Student: The target is proteasome assembly chaperone 3 from Ostreococcus: MFPPRSGACACEIASVHTEFLITEYTDRVLVVATQIGKLGTVYHLRRDVPGELSLQRADADALADDEGLARCETLIGRRDDATLDACARRIGEVLFARGLEKPIVCALGLRSGCGLEAKRAVASTAIERASELLGIAQ

The starting nanobody, numbered sequentially, is: QVQLVEYGGGSVQAGGYLRLSCVASGSISGINLMGWYRQAPGKERELVASILGSEYTYYADSVKGRFTISRDNAKNTVYLQMNSLKPEDTAVYYCAALVLGRGLSEYWGQGTQVTVSS

Predicted structure:
């Protein structure tokens, strides 16, 4: 069988053909959503490193940790598209909240006319398809 | 309908190098995930490296820093540059593609032998 485990779907979002690929590697998950047949911007999403929640939490790093937030870093592509960044971050935040421990590589190749509501639909679809493949839900 | 054919296998001394190529015939359009897998005798097939589109690459820990996957879309070819080869790299190497569309289509090559002598 083809490792890693993969799933794909296609649908229309705001009347635009949109394709999704979810792939689970040993140490990360790949999430692709594309309307343009290209990867577009590629993000690295990881859980924020939680601080220790013992006496040390009251100590050094408690104020610096914002636990549960996804950290989002652009690996490839533009770094000046705030709504696309938010789309990627939303995907990470929900999947991490649902229990995903692995970091995510998220590629979003959306057309230039893709508005905020369409991006929200892209994120929702990616989240649900990834959750199904990974066997996670909350 | 995609056919994948691997080239470039052979025998080499430890510390040497080889370059594998995988030529795809047939129609591959849109996003696809292509990769190299290897299988040593008596072992399960394992992922060595993959490339998504022409931009994102992934490597197994055992080959990071030594192997490089790359792609030439004009030639419909994916390459694996293998440097600093070790006897442990001895295996049959397979090219594979996952092609997006309605569902996933999975294609495999026939394999090419790589043998690394001490």

Tutor: Every structure and outcome here comes from computational prediction rather than an experiment.

Student: Binder Y58, in CDR2, lies against target Y25 and R28 and hydrogen-bonds to D27. How does Y58F compare with the starting design?

Tutor: It is predicted to bind comparably. F58 loses the hydrogen bond and rests on target R28 and V105, so the hydroxyl seems dispensable here. The start remains the running best.

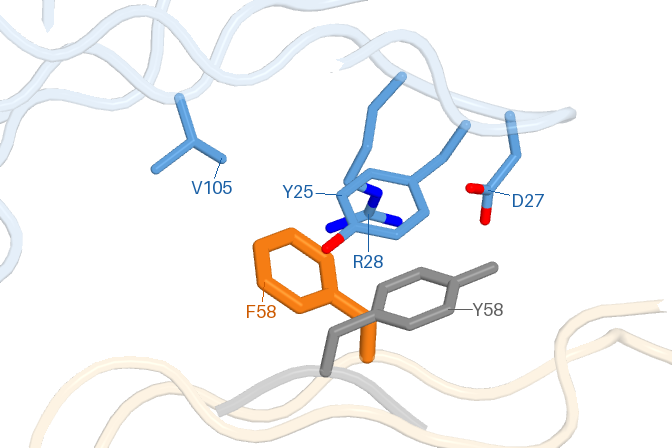
Y58F near target Y25, D27, R28 and V105, with the old side chain gray, the new one orange and target residues blue. Each close-up shows one of several predicted models, with close polar atoms joined by dashes; the text follows the consensus of the predictions, so the two can differ.

Student: Binder E55, in CDR2, grazes target I76. Is binding lower or higher after E55N?

Tutor: Lower, by prediction, so E55 stays. The mutant has no reliable modelled placement, and so faint an original contact doesn't explain the loss.

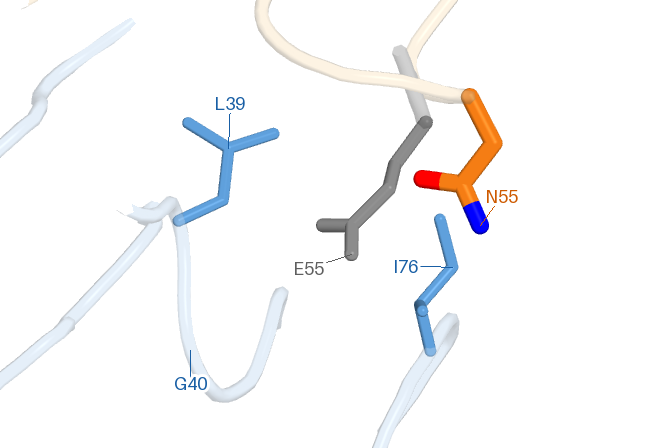
E55N laid onto the earlier design's pose, near target L39, G40 and I76.

Student: In CDR2, binder S50 hydrogen-bonds to target Y25, while Y56 hydrogen-bonds to R28 and touches V105. Do S50D and Y56L together raise, lower or preserve binding?

Tutor: They raise predicted binding greatly, giving a new running best. D50 keeps the bond to target Y25 and also presses against it, while L56 meets V42 and V105. Binder T57 gains a backbone hydrogen bond to target R28, and binder Y58 switches its bond from D27 to T26. Leucine may suit those hydrophobic strand residues, and carboxylate is a good partner for a tyrosine hydroxyl, but neither mutation can claim the gain alone.

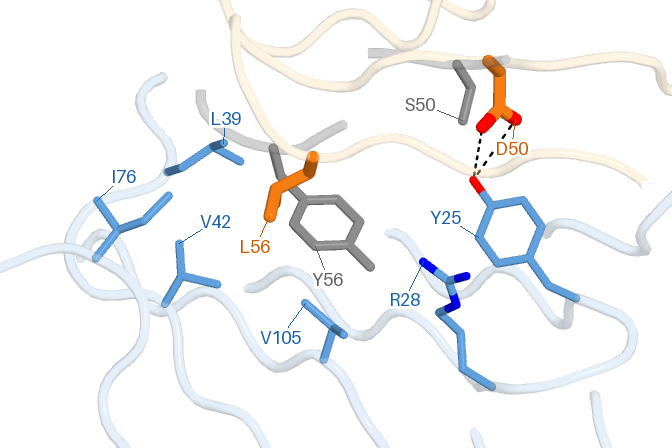
S50D and Y56L near target Y25, R28, V42 and V105.

Student: Binder L56 now sits on target V42 and V105, and L98, in CDR3, brushes S6. How does L56Y with L98F compare with the running best?

Tutor: It is predicted to bind far worse and is dropped. No dependable pose emerges. The larger rings may crowd the interface, though either could be responsible.

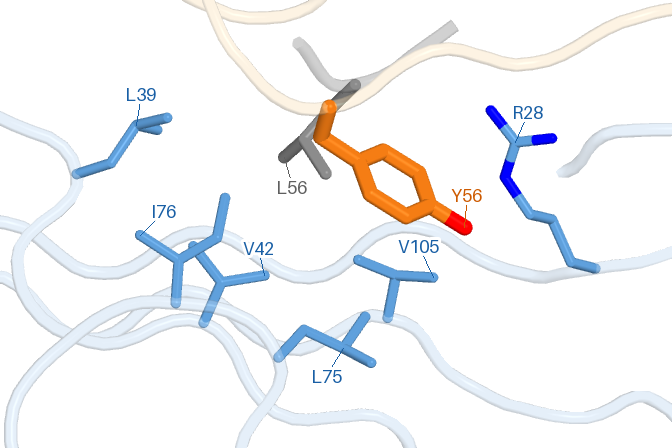
L56Y near target V42, I76 and V105.

Student: Binder I31, in CDR1, rests on the target loop G37, K38 and L39. Binder L100, in CDR3, covers target E19 and F20. Is binding lower or higher after I31Y with L100T?

Tutor: Much lower in the prediction, so neither is kept. Y31 touches target T34 and G37 but leaves K38 and L39, and T100 shifts to L21. The salt bridge from binder K64 to target D27 also disappears. A bulky ring may fit the loop poorly, or threonine may cover too little of the strand.

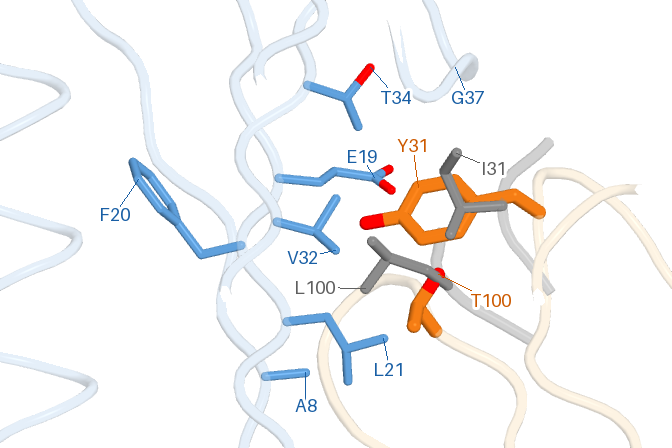
I31Y and L100T near target E19, F20, L21, T34 and G37.

Student: Binder G53, in CDR2, just reaches target L39, and L98 just reaches S6. What do G53D and L98Y do to binding?

Tutor: They lower it sharply in the model and are discarded. Y98 finds target F2 and D53 still only skims L39, while binder E55 and L56 lose target I76 and V105, respectively. The pair may displace CDR2 from its hydrophobic patch, which the new contacts don't make up for.

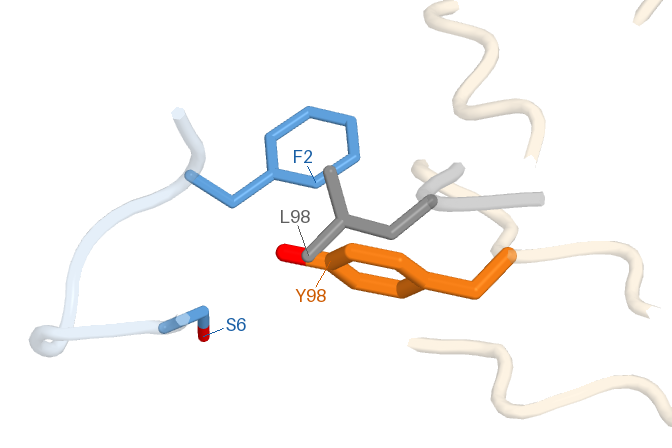
L98Y near target F2 and S6.

Student: Binder Y58 leans on target Y25 and hydrogen-bonds to T26, and L100 covers E19 and F20. How does Y58D with L100W compare?

Tutor: Predicted binding is far worse, with no trustworthy pose, and the running best stands. Aspartate removes a ring and brings negative charge near target D27, while tryptophan may be too large for the strand surface. Both explanations are guesses.

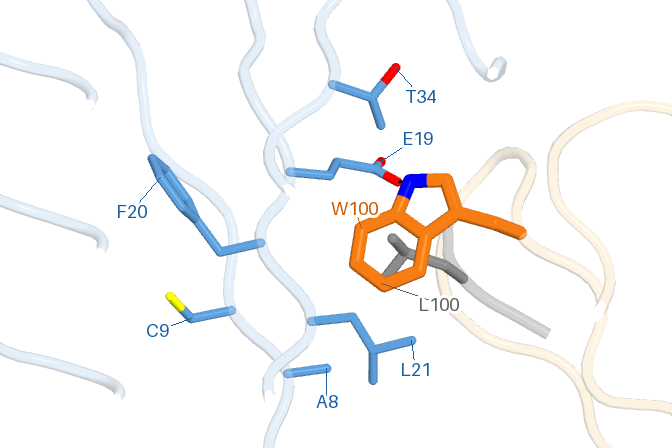
L100W near target E19, F20 and L21.

Student: Binder L33, in CDR1, lightly touches target T23 and Y25. Is binding lower or higher after L33I?

Tutor: Higher, as computed, and this becomes the running best. I33 also brushes target L21 and L30, and binder L104 regains contact with target S6. Branching closer to the backbone may fit this surface better, although the contacts remain light.

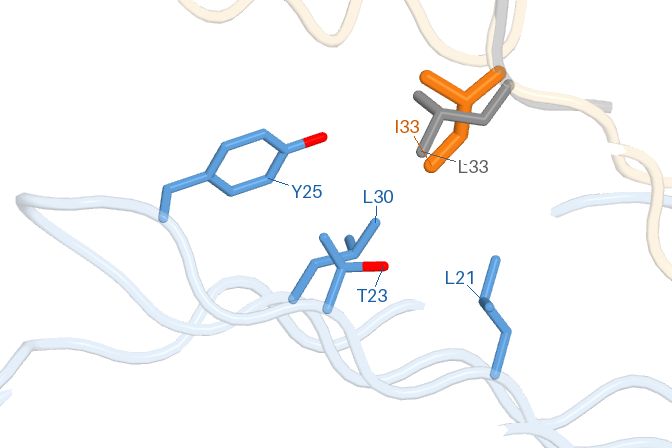
L33I near target L21, T23, Y25 and L30.

Student: Binder L52, in CDR2, nestles against target L30 and L39. Binder L104, in CDR3, spans target S6, G7, A8 and L21. Do L52E and L104T raise, lower or preserve binding?

Tutor: They lower predicted binding greatly and are left behind. E52 keeps only target L39, and T104 only a trace of A8. Both trade leucine for something more polar, probably giving up useful hydrophobic burial.

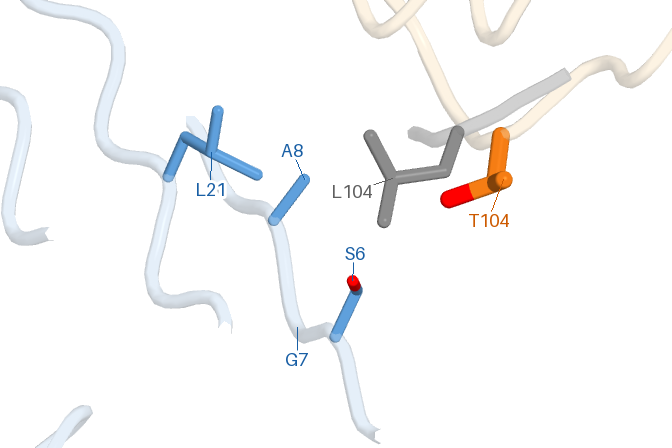
L104T near target S6, G7, A8 and L21.

Student: Binder D50 bonds to target Y25, and L52 contacts L30 and L39. How does D50I with L52S compare with the running best?

Tutor: It is expected to bind far worse, so both originals stay. Its placement is uncertain, but isoleucine's side chain cannot hydrogen-bond and serine offers little to two leucines. The swap plausibly mismatches both spots.

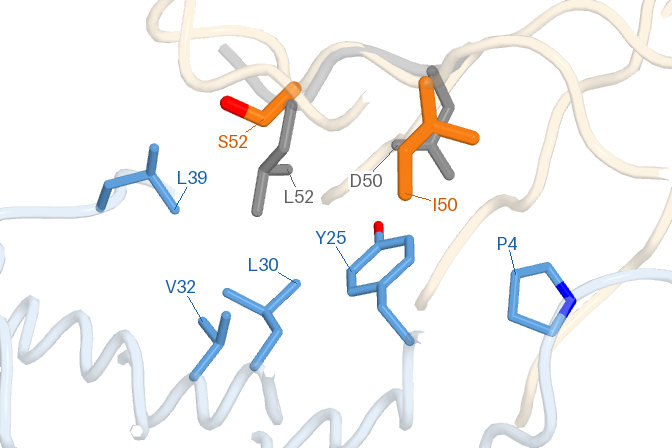
D50I and L52S laid onto the earlier design's pose, near target Y25, L30 and L39.

Student: Binder I31 lies along target G37 to L39, with L52 on L30 and L39. Is binding lower or higher after I31Y with L52I?

Tutor: Far lower, by prediction, and the mutant is set aside. I52 keeps both partners, while Y31 loses target K38 and binder L104 loses target S6. Suspicion falls on the tyrosine, present in an earlier losing pair, but isoleucine's different shape could matter too.

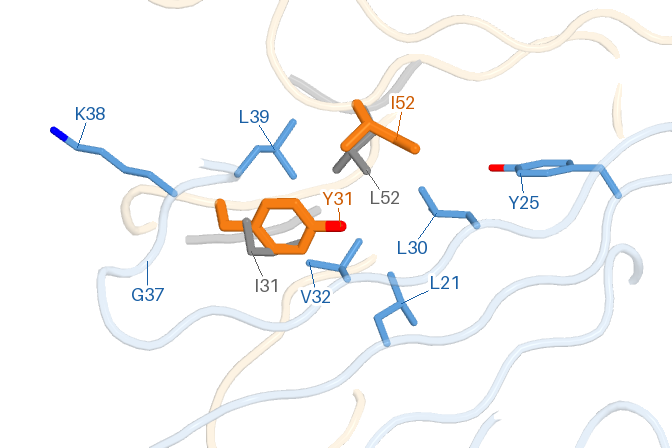
I31Y and L52I near target L30, G37, K38 and L39.

Student: Consider I31K alone, where the binder's isoleucine meets that same target loop. Does it raise, lower or preserve binding?

Tutor: It lowers modelled binding greatly, so I31 stays. No convincing pose forms, but this mutant does isolate the position. The loop probably favors a compact hydrophobic partner, and lysine may also be repelled by target K38.

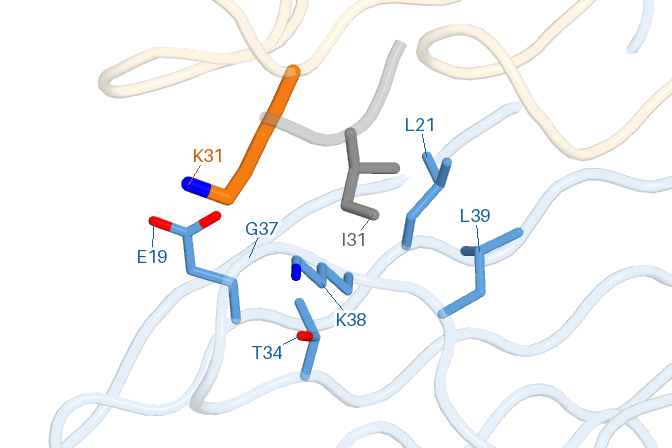
I31K near target G37, K38 and L39.

Student: With binder I31 on that loop and L52 on target L30 and L39, how does I31E with L52Y compare?

Tutor: It is predicted to bind far worse and isn't carried forward. E31 hydrogen-bonds to the backbone of target K38 but leaves L39, and Y52 adds L21 and V32. Meanwhile binder L100 loses target E19, and binder L104 loses L21. The new contacts may come at CDR3's expense, and reversing the charge at 31 brings no rescue in this pair.

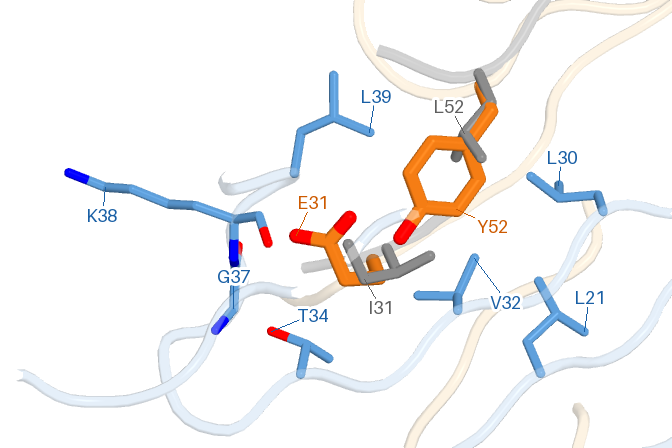
I31E and L52Y near target L21, L30, V32, K38 and L39.

Student: Binder L100 now covers target E19, F20 and L21, and I31 still holds the loop. Is binding lower or higher after I31F with L100R?

Tutor: Much lower in the model, leaving the running best unchanged. F31 keeps the loop and adds target T34. R100 forms a salt bridge with target E19 but abandons F20 and L21. Elsewhere, binder Y58 loses its bond to target T26, and binder D61 approaches the like-charged D27. An exposed salt bridge may be poor payment for lost packing, though F31 could share the blame.

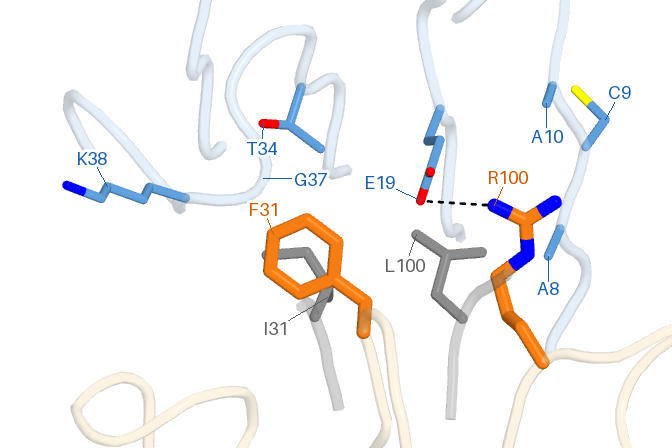
I31F and L100R near target A8, E19, T34, G37 and K38.

Student: Binder E55 rests on target I76, and L56 on V42 and I76. What do E55S and L56Y do to binding?

Tutor: They lower predicted binding substantially, so neither stays. S55 hardly reaches target I76, and Y56 moves to L75. Serine may be too short, and tyrosine too large for leucine's niche.

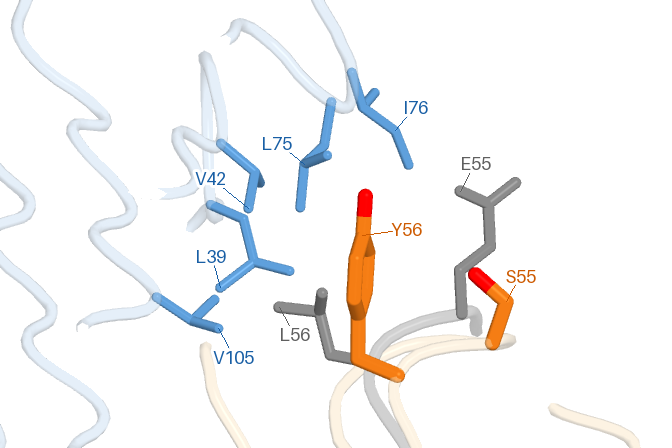
E55S and L56Y near target V42, L75 and I76.

Student: How does L56T alone compare, given that the binder's leucine sits on target V42 and I76?

Tutor: It is predicted to bind far worse, and L56 is retained. T56 only skims target I76 and V105. Together with the tyrosine mutants, this suggests the patch needs a nonpolar side chain of about leucine's reach.

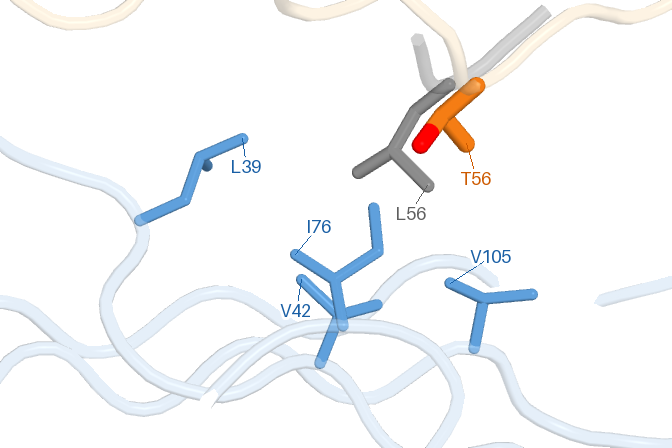
L56T near target V42, I76 and V105.

Student: In CDR3, binder L98 brushes target S6 and G103 brushes A8. Is binding lower or higher after L98S with G103H?

Tutor: Higher, by prediction, making this the running best. S98 has no consistent target contact, H103 still only grazes A8, and binder L104 loses target S6 and A8. The contacts don't explain the gain. The loop's shape may change, but neither mutation can be credited separately.

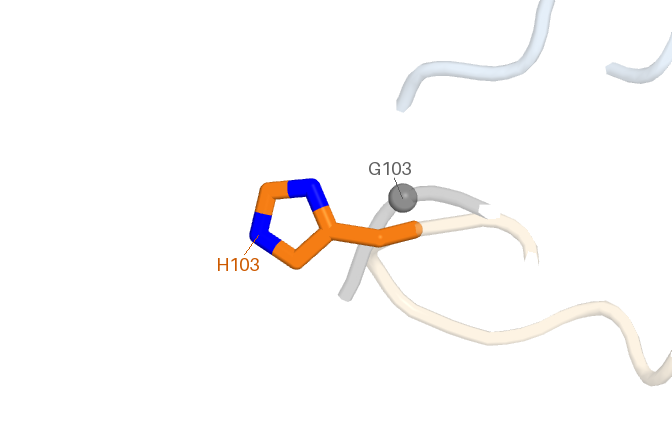
G103H, with no target residue close enough to be drawn.

Student: Binder G30, in CDR1, makes slight contact with target G37. Does G30L raise, lower or preserve binding?

Tutor: It lowers predicted binding, so G30 stays. L30 on the binder gets no better hold on target G37, although binder R102 gains target H17. Perhaps CDR1 needs glycine's flexibility, but the contacts don't settle it.

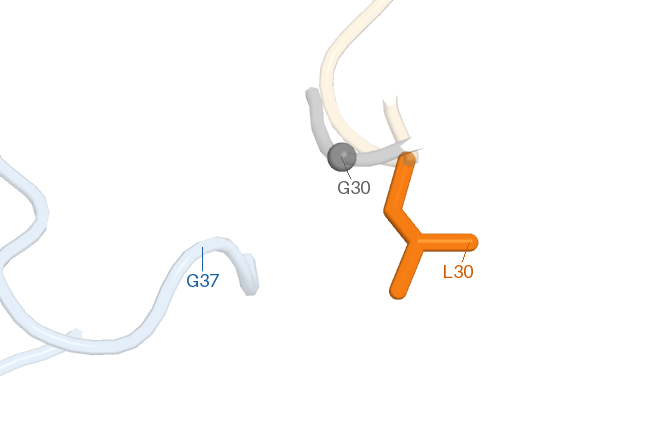
G30L near target G37.

Student: Which design is best overall?

Tutor: The one carrying L33I, S50D, Y56L, L98S and G103H. It has a confidently modelled interface and is predicted to bind far better than the start.

Its sequence is: QVQLVEYGGGSVQAGGYLRLSCVASGSISGINIMGWYRQAPGKERELVADILGSELTYYADSVKGRFTISRDNAKNTVYLQMNSLKPEDTAVYYCAASVLGRHLSEYWGQGTQVTVSS

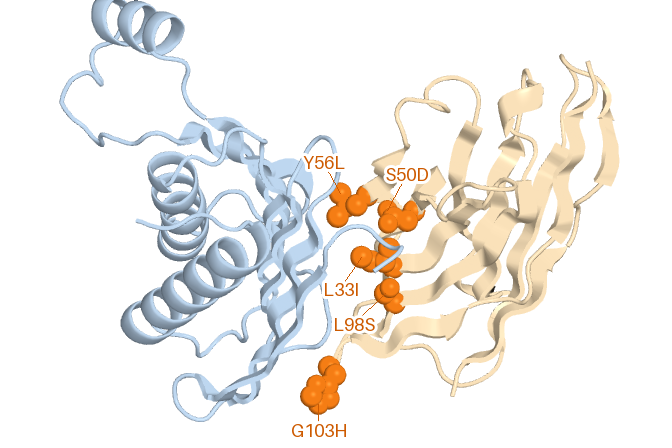
The final complex, with the target pale blue, the binder pale orange and side chains that differ from the start as orange spheres.

Student: What does this target want from a binder?

Tutor: The predictions favor medium-sized aliphatic side chains on its exposed strands and neighboring loop. Binder I31 fits target G37 to L39, L56 covers V42, I76 and V105, and isoleucine beats leucine at binder position 33. Single mutations support those choices. Paired mutations suggest keeping binder L52 on target L30 and L39, L100 on E19 to L21, and L104 on L21.

The target loop from Y25 to R28 takes polar partners: binder D50 bonds to Y25, Y58 to T26 and the T57 backbone to R28, while K64 pairs with D27. The binder's framework residues Y37, R45 and L47 cradle target F2 and P4, though their contribution is untested.

The predictions favor keeping binder G30 and E55, and taking S98 and H103 together. They argue against charge or aromatic bulk at binder positions 31, 52 and 100, against threonine or tyrosine at 56, and against trading well-fitted hydrophobic contacts for an extra hydrogen bond or salt bridge.